Student: The target is UPF0102 protein HMPREF9083_0315 from Dialister: MKKSEFGRYGEELAEKYLEKKGFKLLAKNFRRRHGEIDLIMQDGETWVFVEVKARTNKRFGEPIESVTPYKREHIRYCANMYLYMKQEEDRQVRFDVVEIMIYPGKEPVYRHVVNAF

The starting minibinder is: MPRLYGEEIFYDLERGRRFRLFYRRTDLDLDPNDPRFRNAIRILVRDRRGRRRLVLIDPDTGFVYVIRLR

The predicted pose of the binder on its target:
Amino acid sequence: MKKSEFGRYGEELAEKYLEKKGFKLLAKNFRRRHGEIDLIMQDGETWVFVEVKARTNKRFGEPIESVTPYKREHIRYCANMYLYMKQEEDRQVRFDVVEIMIYPGKEPVYRHVVNAF
Amino acid sequence: MPRLYGEEIFYDLERGRRFRLFYRRTDLDLDPNDPRFRNAIRILVRDRRGRRRLVLIDPDTGFVYVIRLR
Repeated sequence: MKKSEFGRYGEELAEKYLEKKGFKLLAKNFRRRHGEIDLIMQDGETWVFVEVKARTNKRFGEPIESVTPYKREHIRYCANMYLYMKQEEDRQVRFDVVEIMIYPGKEPVYRHVVNAF
Repeated sequence: MPRLYGEEIFYDLERGRRFRLFYRRTDLDLDPNDPRFRNAIRILVRDRRGRRRLVLIDPDTGFVYVIRLR
């Protein structure tokens, strides 16, 4: 089991958040043997590979946890295949993080880190 | 190991266009006929220095091997 109900909820929130910013959804949960890309979005001419981090207990002011080197590597391998399958190997690309803090009784708080890795 | 992976733009010799790959810097002397590559996508390319290379992409992982032509 690669993803919890909470993880899926976080990805749905991130998708809607980015769509409100003008991004277009290309794919969700693109998976290869050793990695997965949570969201693949289009921002103008750029295809954006998005890692979603949803949390409920982030203390106020805590720094955003970075994506590990191992995870960065495997997201990039998945991106190779996505671009190859779509015949878009020369497409401008970017790797972003969307962090979502979910609080009981409050609207979620979003932090979008462009070119996060 | 902070830089285990790279990005490079190759020139695809068959299609005559550029393509970008994200890859771990790996051995140029791997055997392309090794059975682990039997299902690999194979692309003949020219690198930025003009050298011909064989690119092998494992479709299950997206892992890329850039190998010296023999």

All structures and binding effects here come from computation rather than experiment.

The first candidate changes binder leucine 21 to serine, proline 59 to methionine and aspartate 60 to tryptophan. What happens?

Tutor: The calculation strongly disfavors it. In the starting design, our template, Pro59's backbone hydrogen-bonds to target Arg32, Asp60 holds target Arg33 through backbone pairing and a salt bridge, and Leu21 grazes target Asn80. The candidate has no reliable pose, and no single edit can be blamed.

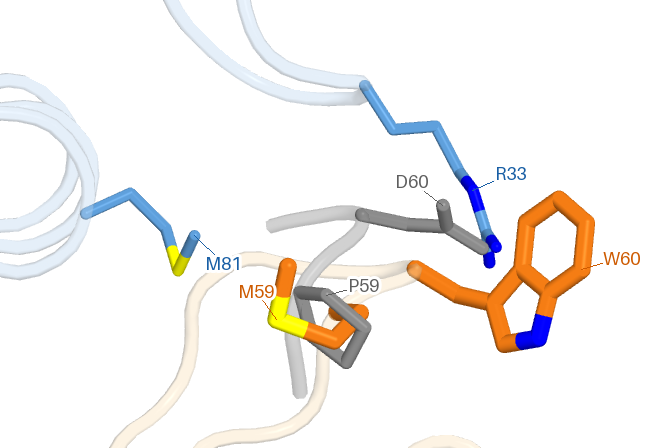
Proline 59 to methionine and aspartate 60 to tryptophan, overlaid on the template near target Arg33 and Met81, with old side chains gray, new ones orange and target residues blue. Here and below, any dashes link polar atoms that lie close in one sampled model; the description keeps to bonds found in a majority of the models.

Student: What about threonine 61 to glutamine?

Tutor: That is computed to be unfavorable. Thr61 rests against target Arg33 and His34. A longer side chain may fit that loop poorly, though its placement is uncertain.

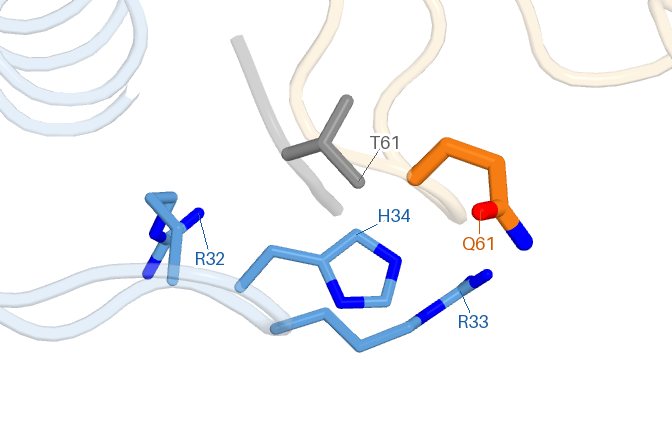
Threonine 61 to glutamine, overlaid near target Arg32, Arg33 and His34.

Student: And arginine 15 to histidine, aspartate 60 to glutamate and glycine 62 to isoleucine?

Tutor: Together they are strongly disfavored, with no dependable pose. The template's Arg15 and Asp60 form salt bridges with target Glu89 and Arg33. Gly62's backbone hydrogen-bonds to target Asn80, a close approach that isoleucine might obstruct.

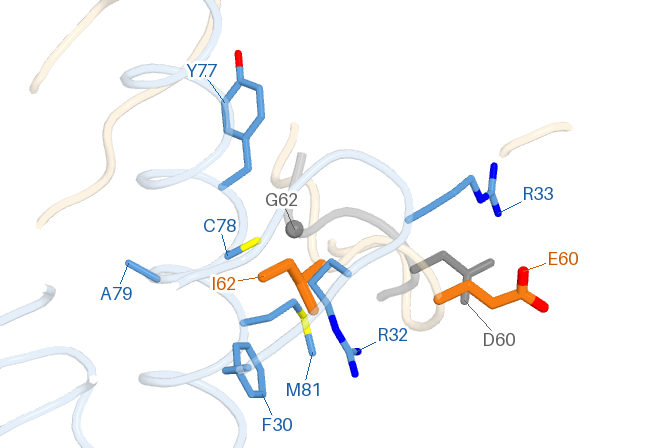
Glycine 62 to isoleucine and aspartate 60 to glutamate, overlaid near target Arg33, Tyr77 and Met81.

Student: How about phenylalanine 19 to proline, arginine 24 to glutamine and phenylalanine 63 to glutamate?

Tutor: This is computed to be very unfavorable. It removes rings lying against target Glu89 and Tyr77, while Arg24 has little contact to lose. Proline could also distort the binder's strand, but the new arrangement is unresolved.

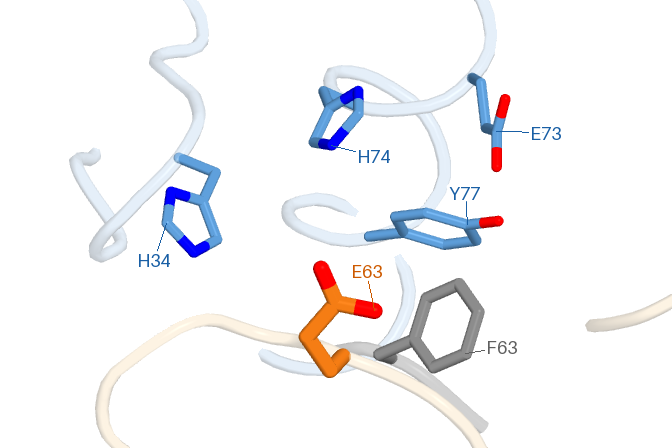
Phenylalanine 63 to glutamate, overlaid near target His34, His74 and Tyr77.

Student: Arginine 17 to phenylalanine, aspartate 60 to glutamate and valine 64 to lysine?

Tutor: The calculation heavily disfavors them and cannot place the binder confidently. Phenylalanine cannot reproduce Arg17's salt bridge to target Glu89, and lysine puts a charge where Val64 brushes target Asn80. Either might contribute.

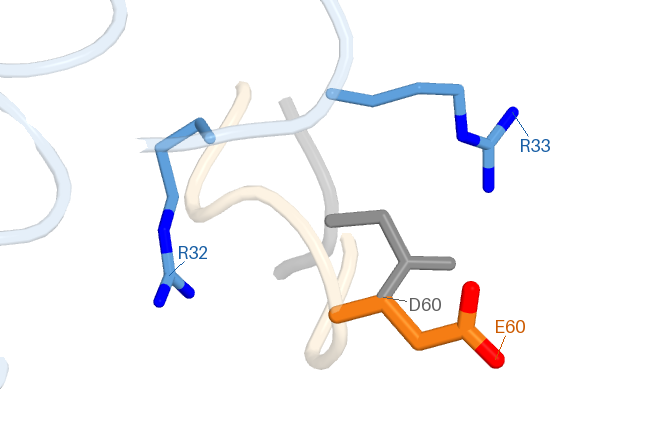
Aspartate 60 to glutamate, overlaid near target Arg32 and Arg33.

Student: What does phenylalanine 22 to aspartate do?

Tutor: It is computed to be highly unfavorable. Phe22 nestles among target Arg76, Asn80, Val93 and Phe95. No trustworthy pose emerges with aspartate, probably because a small charged group cannot fill this partly hydrophobic site.

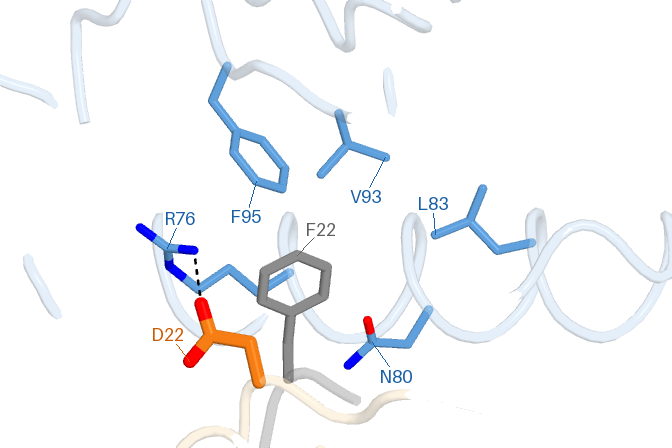
Phenylalanine 22 to aspartate, beside target Arg76, Asn80, Val93 and Phe95.

Student: And glycine 6 to arginine?

Tutor: The calculation strongly favors it, making this the template. Neither residue contacts the target steadily. Elsewhere, binder Leu21 settles against target Asn80, and binder Arg18 loses its salt bridge to target Asp90. These contacts don't explain so large a gain; replacing a flexible glycine may steady the binder's first strand.

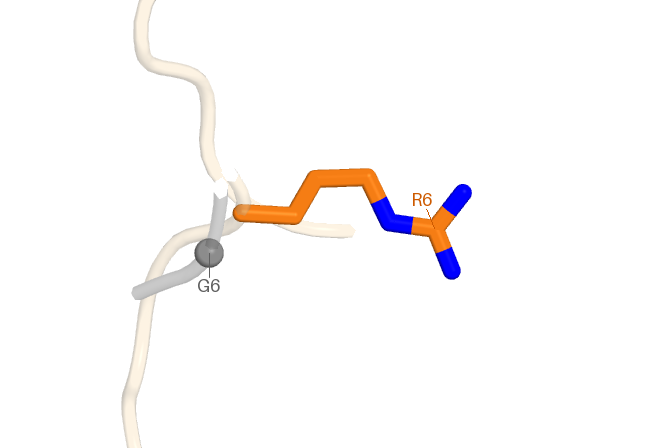
Glycine 6 to arginine, with no target residue close enough to draw.

Student: What of glutamate 7 to valine, arginine 18 to glutamate and phenylalanine 22 to asparagine?

Tutor: That candidate is strongly disfavored and lacks a reliable pose. Glu7 only skims target Val93, but Arg18 pairs backbones with target Asp90, which could repel glutamate. Losing the Phe22 ring is again a likely cost.

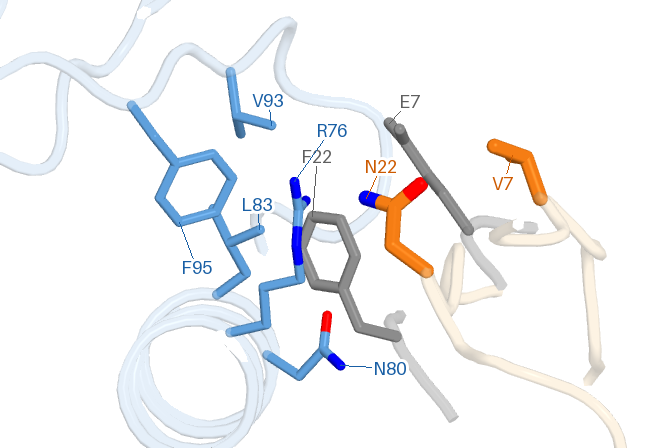
Phenylalanine 22 to asparagine and glutamate 7 to valine, near target Arg76, Val93 and Phe95.

Student: Suppose we change arginine 6 to lysine, arginine 24 to phenylalanine and phenylalanine 63 to leucine?

Tutor: The result is computed to be unfavorable. Position 24 trades a salt bridge with target Glu73 for packing against Glu73 and Tyr77. Phe63 touches target His34, His74 and Tyr77, whereas leucine reaches only Tyr77. Position 6 still has no steady contact, and binder Tyr5, Pro59 and Thr61 lose some packing, so the cost may be spread out.

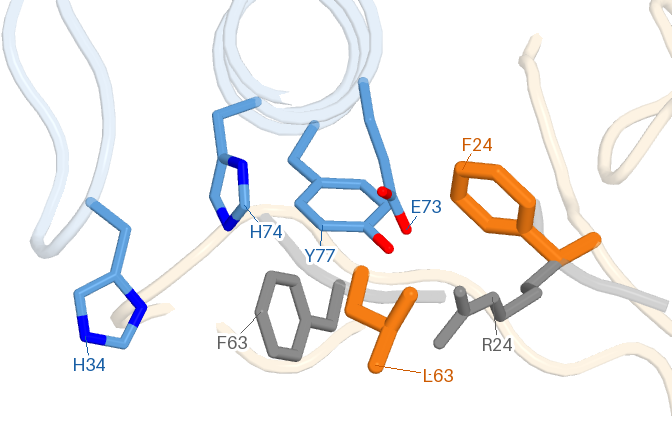
Phenylalanine 63 to leucine and arginine 24 to phenylalanine, beside target His34, Glu73, His74 and Tyr77.

Student: Arginine 20 to tyrosine, arginine 24 to tryptophan and glycine 62 to valine?

Tutor: These are heavily disfavored by the calculation, leaving the pose uncertain. Aromatic rings cannot replace the salt bridges from Arg20 to target Asp90 and from Arg24 to target Glu73. Valine may also crowd the backbone's approach to target Asn80.

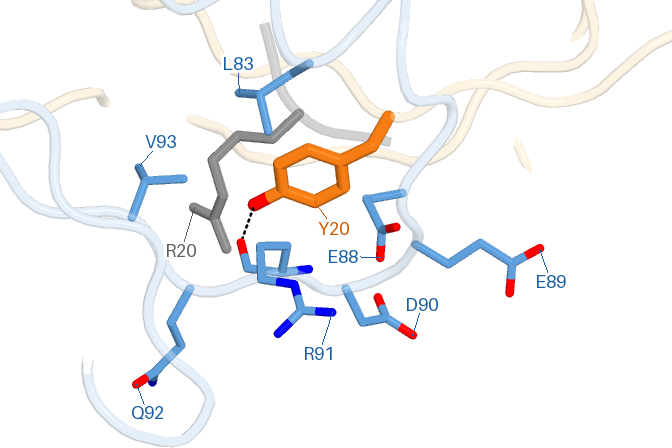
Arginine 20 to tyrosine, near target Glu89, Asp90, Arg91 and Val93.

Student: How do tyrosine 5 to valine, isoleucine 9 to tyrosine and aspartate 60 to glutamate fare?

Tutor: They are computed to be favorable, and all enter the template. Val5 gives up tyrosine's hydrogen bond to target Arg76 but packs along that helix against Glu73, Arg76 and now Tyr77. Tyr9 touches target Asp90 less than isoleucine does. Glu60 keeps the backbone and salt bridge links to target Arg33 and adds packing, perhaps through its extra length. Binder Arg18 regains its salt bridge, while binder Ile43 leaves target Tyr84. The credit cannot be divided.

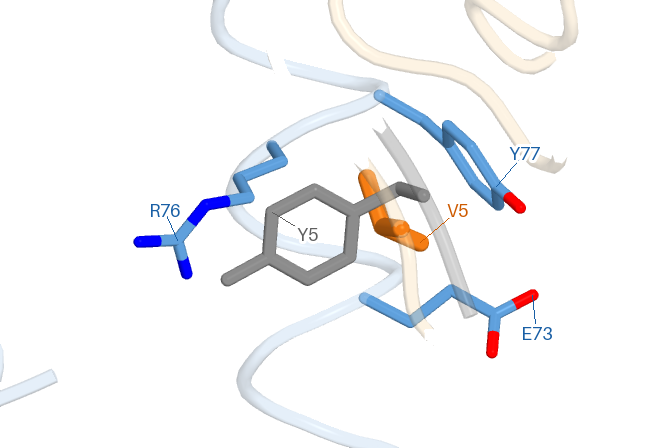
Tyrosine 5 to valine, beside target Glu73, Arg76 and Tyr77.

Student: And phenylalanine 19 to glutamate?

Tutor: The calculation disfavors it by a wide margin. Phe19 lies against target Glu89, but Glu19 meets target Tyr84 in a shifted pose. Target Glu89 loses both its salt bridge with binder Arg17 and its backbone hydrogen bond with binder Arg20. Repulsion between the glutamates is a plausible cause.

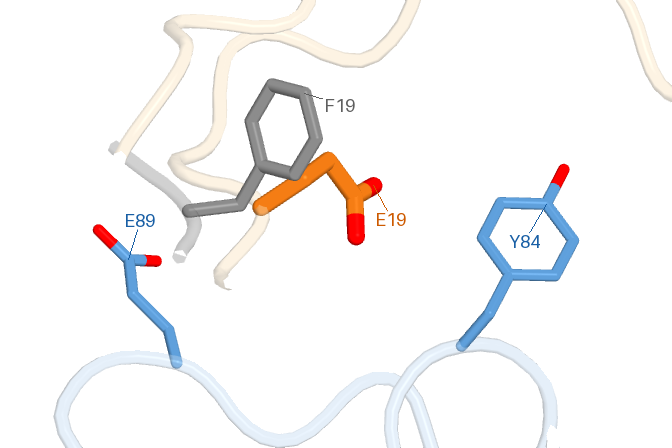
Phenylalanine 19 to glutamate, with target Tyr84 and Glu89.

Student: What about proline 59 to valine?

Tutor: It is computed to be very unfavorable. Both residues hydrogen-bond through the backbone to target Arg32 and touch target Met81, and binder Arg15 even gains a salt bridge to target Glu89. The contacts don't explain this; proline's rigidity may help shape the loop.

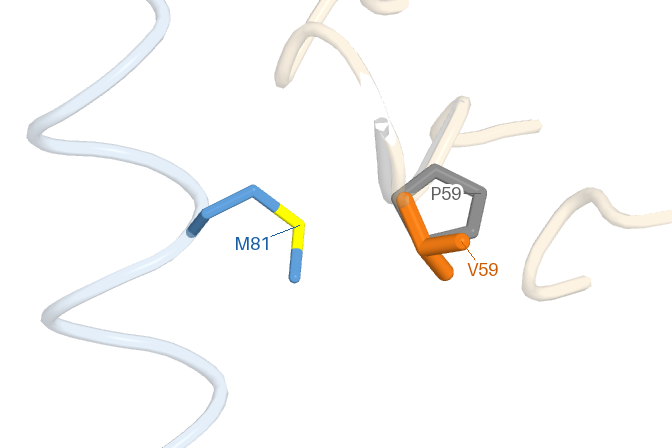
Proline 59 to valine, beside target Met81.

Student: Glutamate 60 to glutamine?

Tutor: That is computed to be about neutral, so Glu60 stays. A hydrogen bond replaces the salt bridge to target Arg33, while backbone pairing and packing persist. The charge appears dispensable, although a salt bridge gained between binder Arg15 and target Glu89 could compensate.

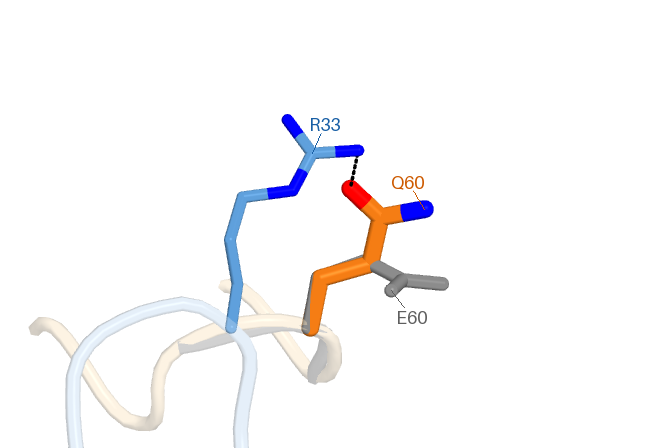
Glutamate 60 to glutamine, beside target Arg33.

Student: How does phenylalanine 22 to histidine do?

Tutor: It is strongly disfavored by the calculation, with no convincing pose. Histidine is aromatic but smaller and more polar, suggesting that the site by target Val93 and Phe95 needs hydrophobic bulk.

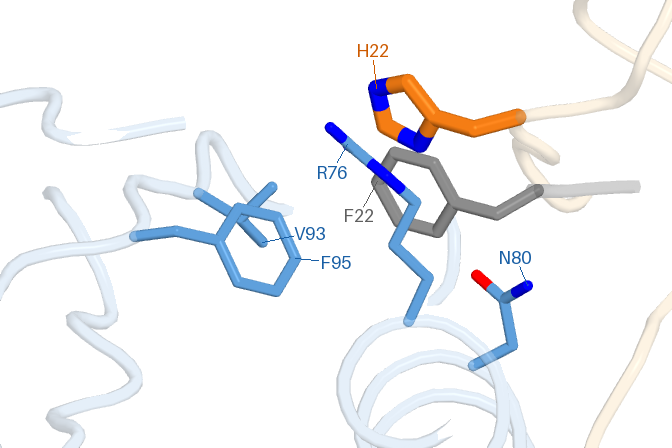
Phenylalanine 22 to histidine, among target Arg76, Asn80, Val93 and Phe95.

Student: And leucine 4 to proline, leucine 28 to arginine and aspartate 58 to phenylalanine?

Tutor: The calculation favors this candidate, which becomes the template. Positions 4 and 28 have no steady target contact before or after, and position 58 only grazes target Met81 either way. Binder Arg15 gains its salt bridge to target Glu89, but that also appears in candidates that don't improve, so the cause is unclear.

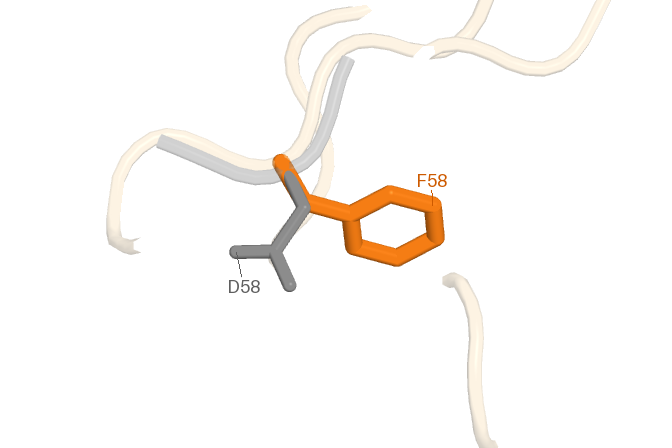
Aspartate 58 to phenylalanine, with no target residue near enough to show.

Student: What about glutamate 60 to tyrosine, threonine 61 to tyrosine and phenylalanine 63 to asparagine?

Tutor: They are computed to be highly unfavorable. Glu60 and Thr61 fit against the target's Arg33 and His34 loop, which two tyrosines might crowd. Asparagine probably cannot span target His34, His74 and Tyr77 as Phe63 does, though no dependable pose confirms this.

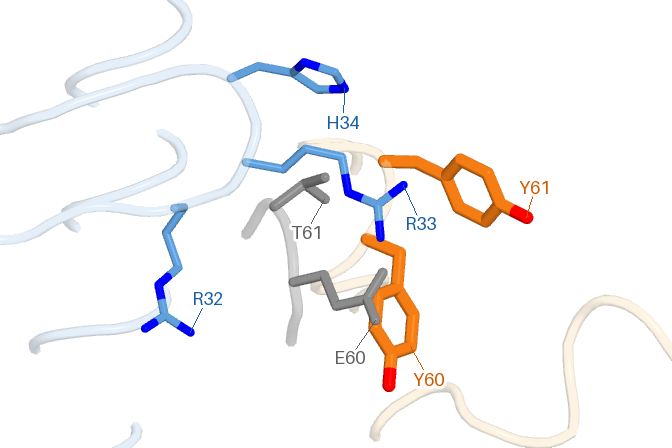
Glutamate 60 to tyrosine and threonine 61 to tyrosine, overlaid near target Arg32, Arg33 and His34.

Student: Which design comes out best overall?

Tutor: The current template, strongly favored over the start, carries Pro4, Val5, Arg6, Tyr9, Arg28, Phe58 and Glu60: MPRPVREEYFYDLERGRRFRLFYRRTDRDLDPNDPRFRNAIRILVRDRRGRRRLVLIFPETGFVYVIRLR

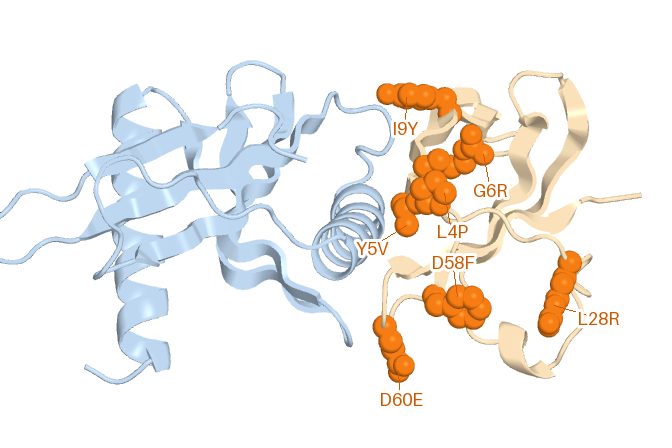
The final complex, with the target pale blue, the binder pale orange and side chains that differ from the start as orange spheres.

Student: So what does this target want from a binder?

Tutor: The predictions favor a large hydrophobic ring at binder position 22, against target Arg76, Asn80, Val93 and Phe95. Binder Val5, Ile41, Ile43 and Phe63 add nonpolar packing along the target helix from Glu73 to Tyr84.

Facing the target's acidic Glu89 and Asp90, the favored design offers arginines at 15, 17 and 18, an uncharged Phe19 and backbone pairing from Arg20. Binder Arg24 pairs with target Glu73. At the target's Arg32 to His34 loop, the predictions favor a rigid Pro59, glutamate or glutamine at 60 and a compact Thr61. They also prefer arginine to glycine at binder position 6, despite its lack of steady contact.

They disfavor polar replacements for Phe22, glutamate at 19, valine at 59 and glutamine at 61. Enlarging Gly62 or replacing Phe63 also looks risky, though that evidence comes only from combined edits.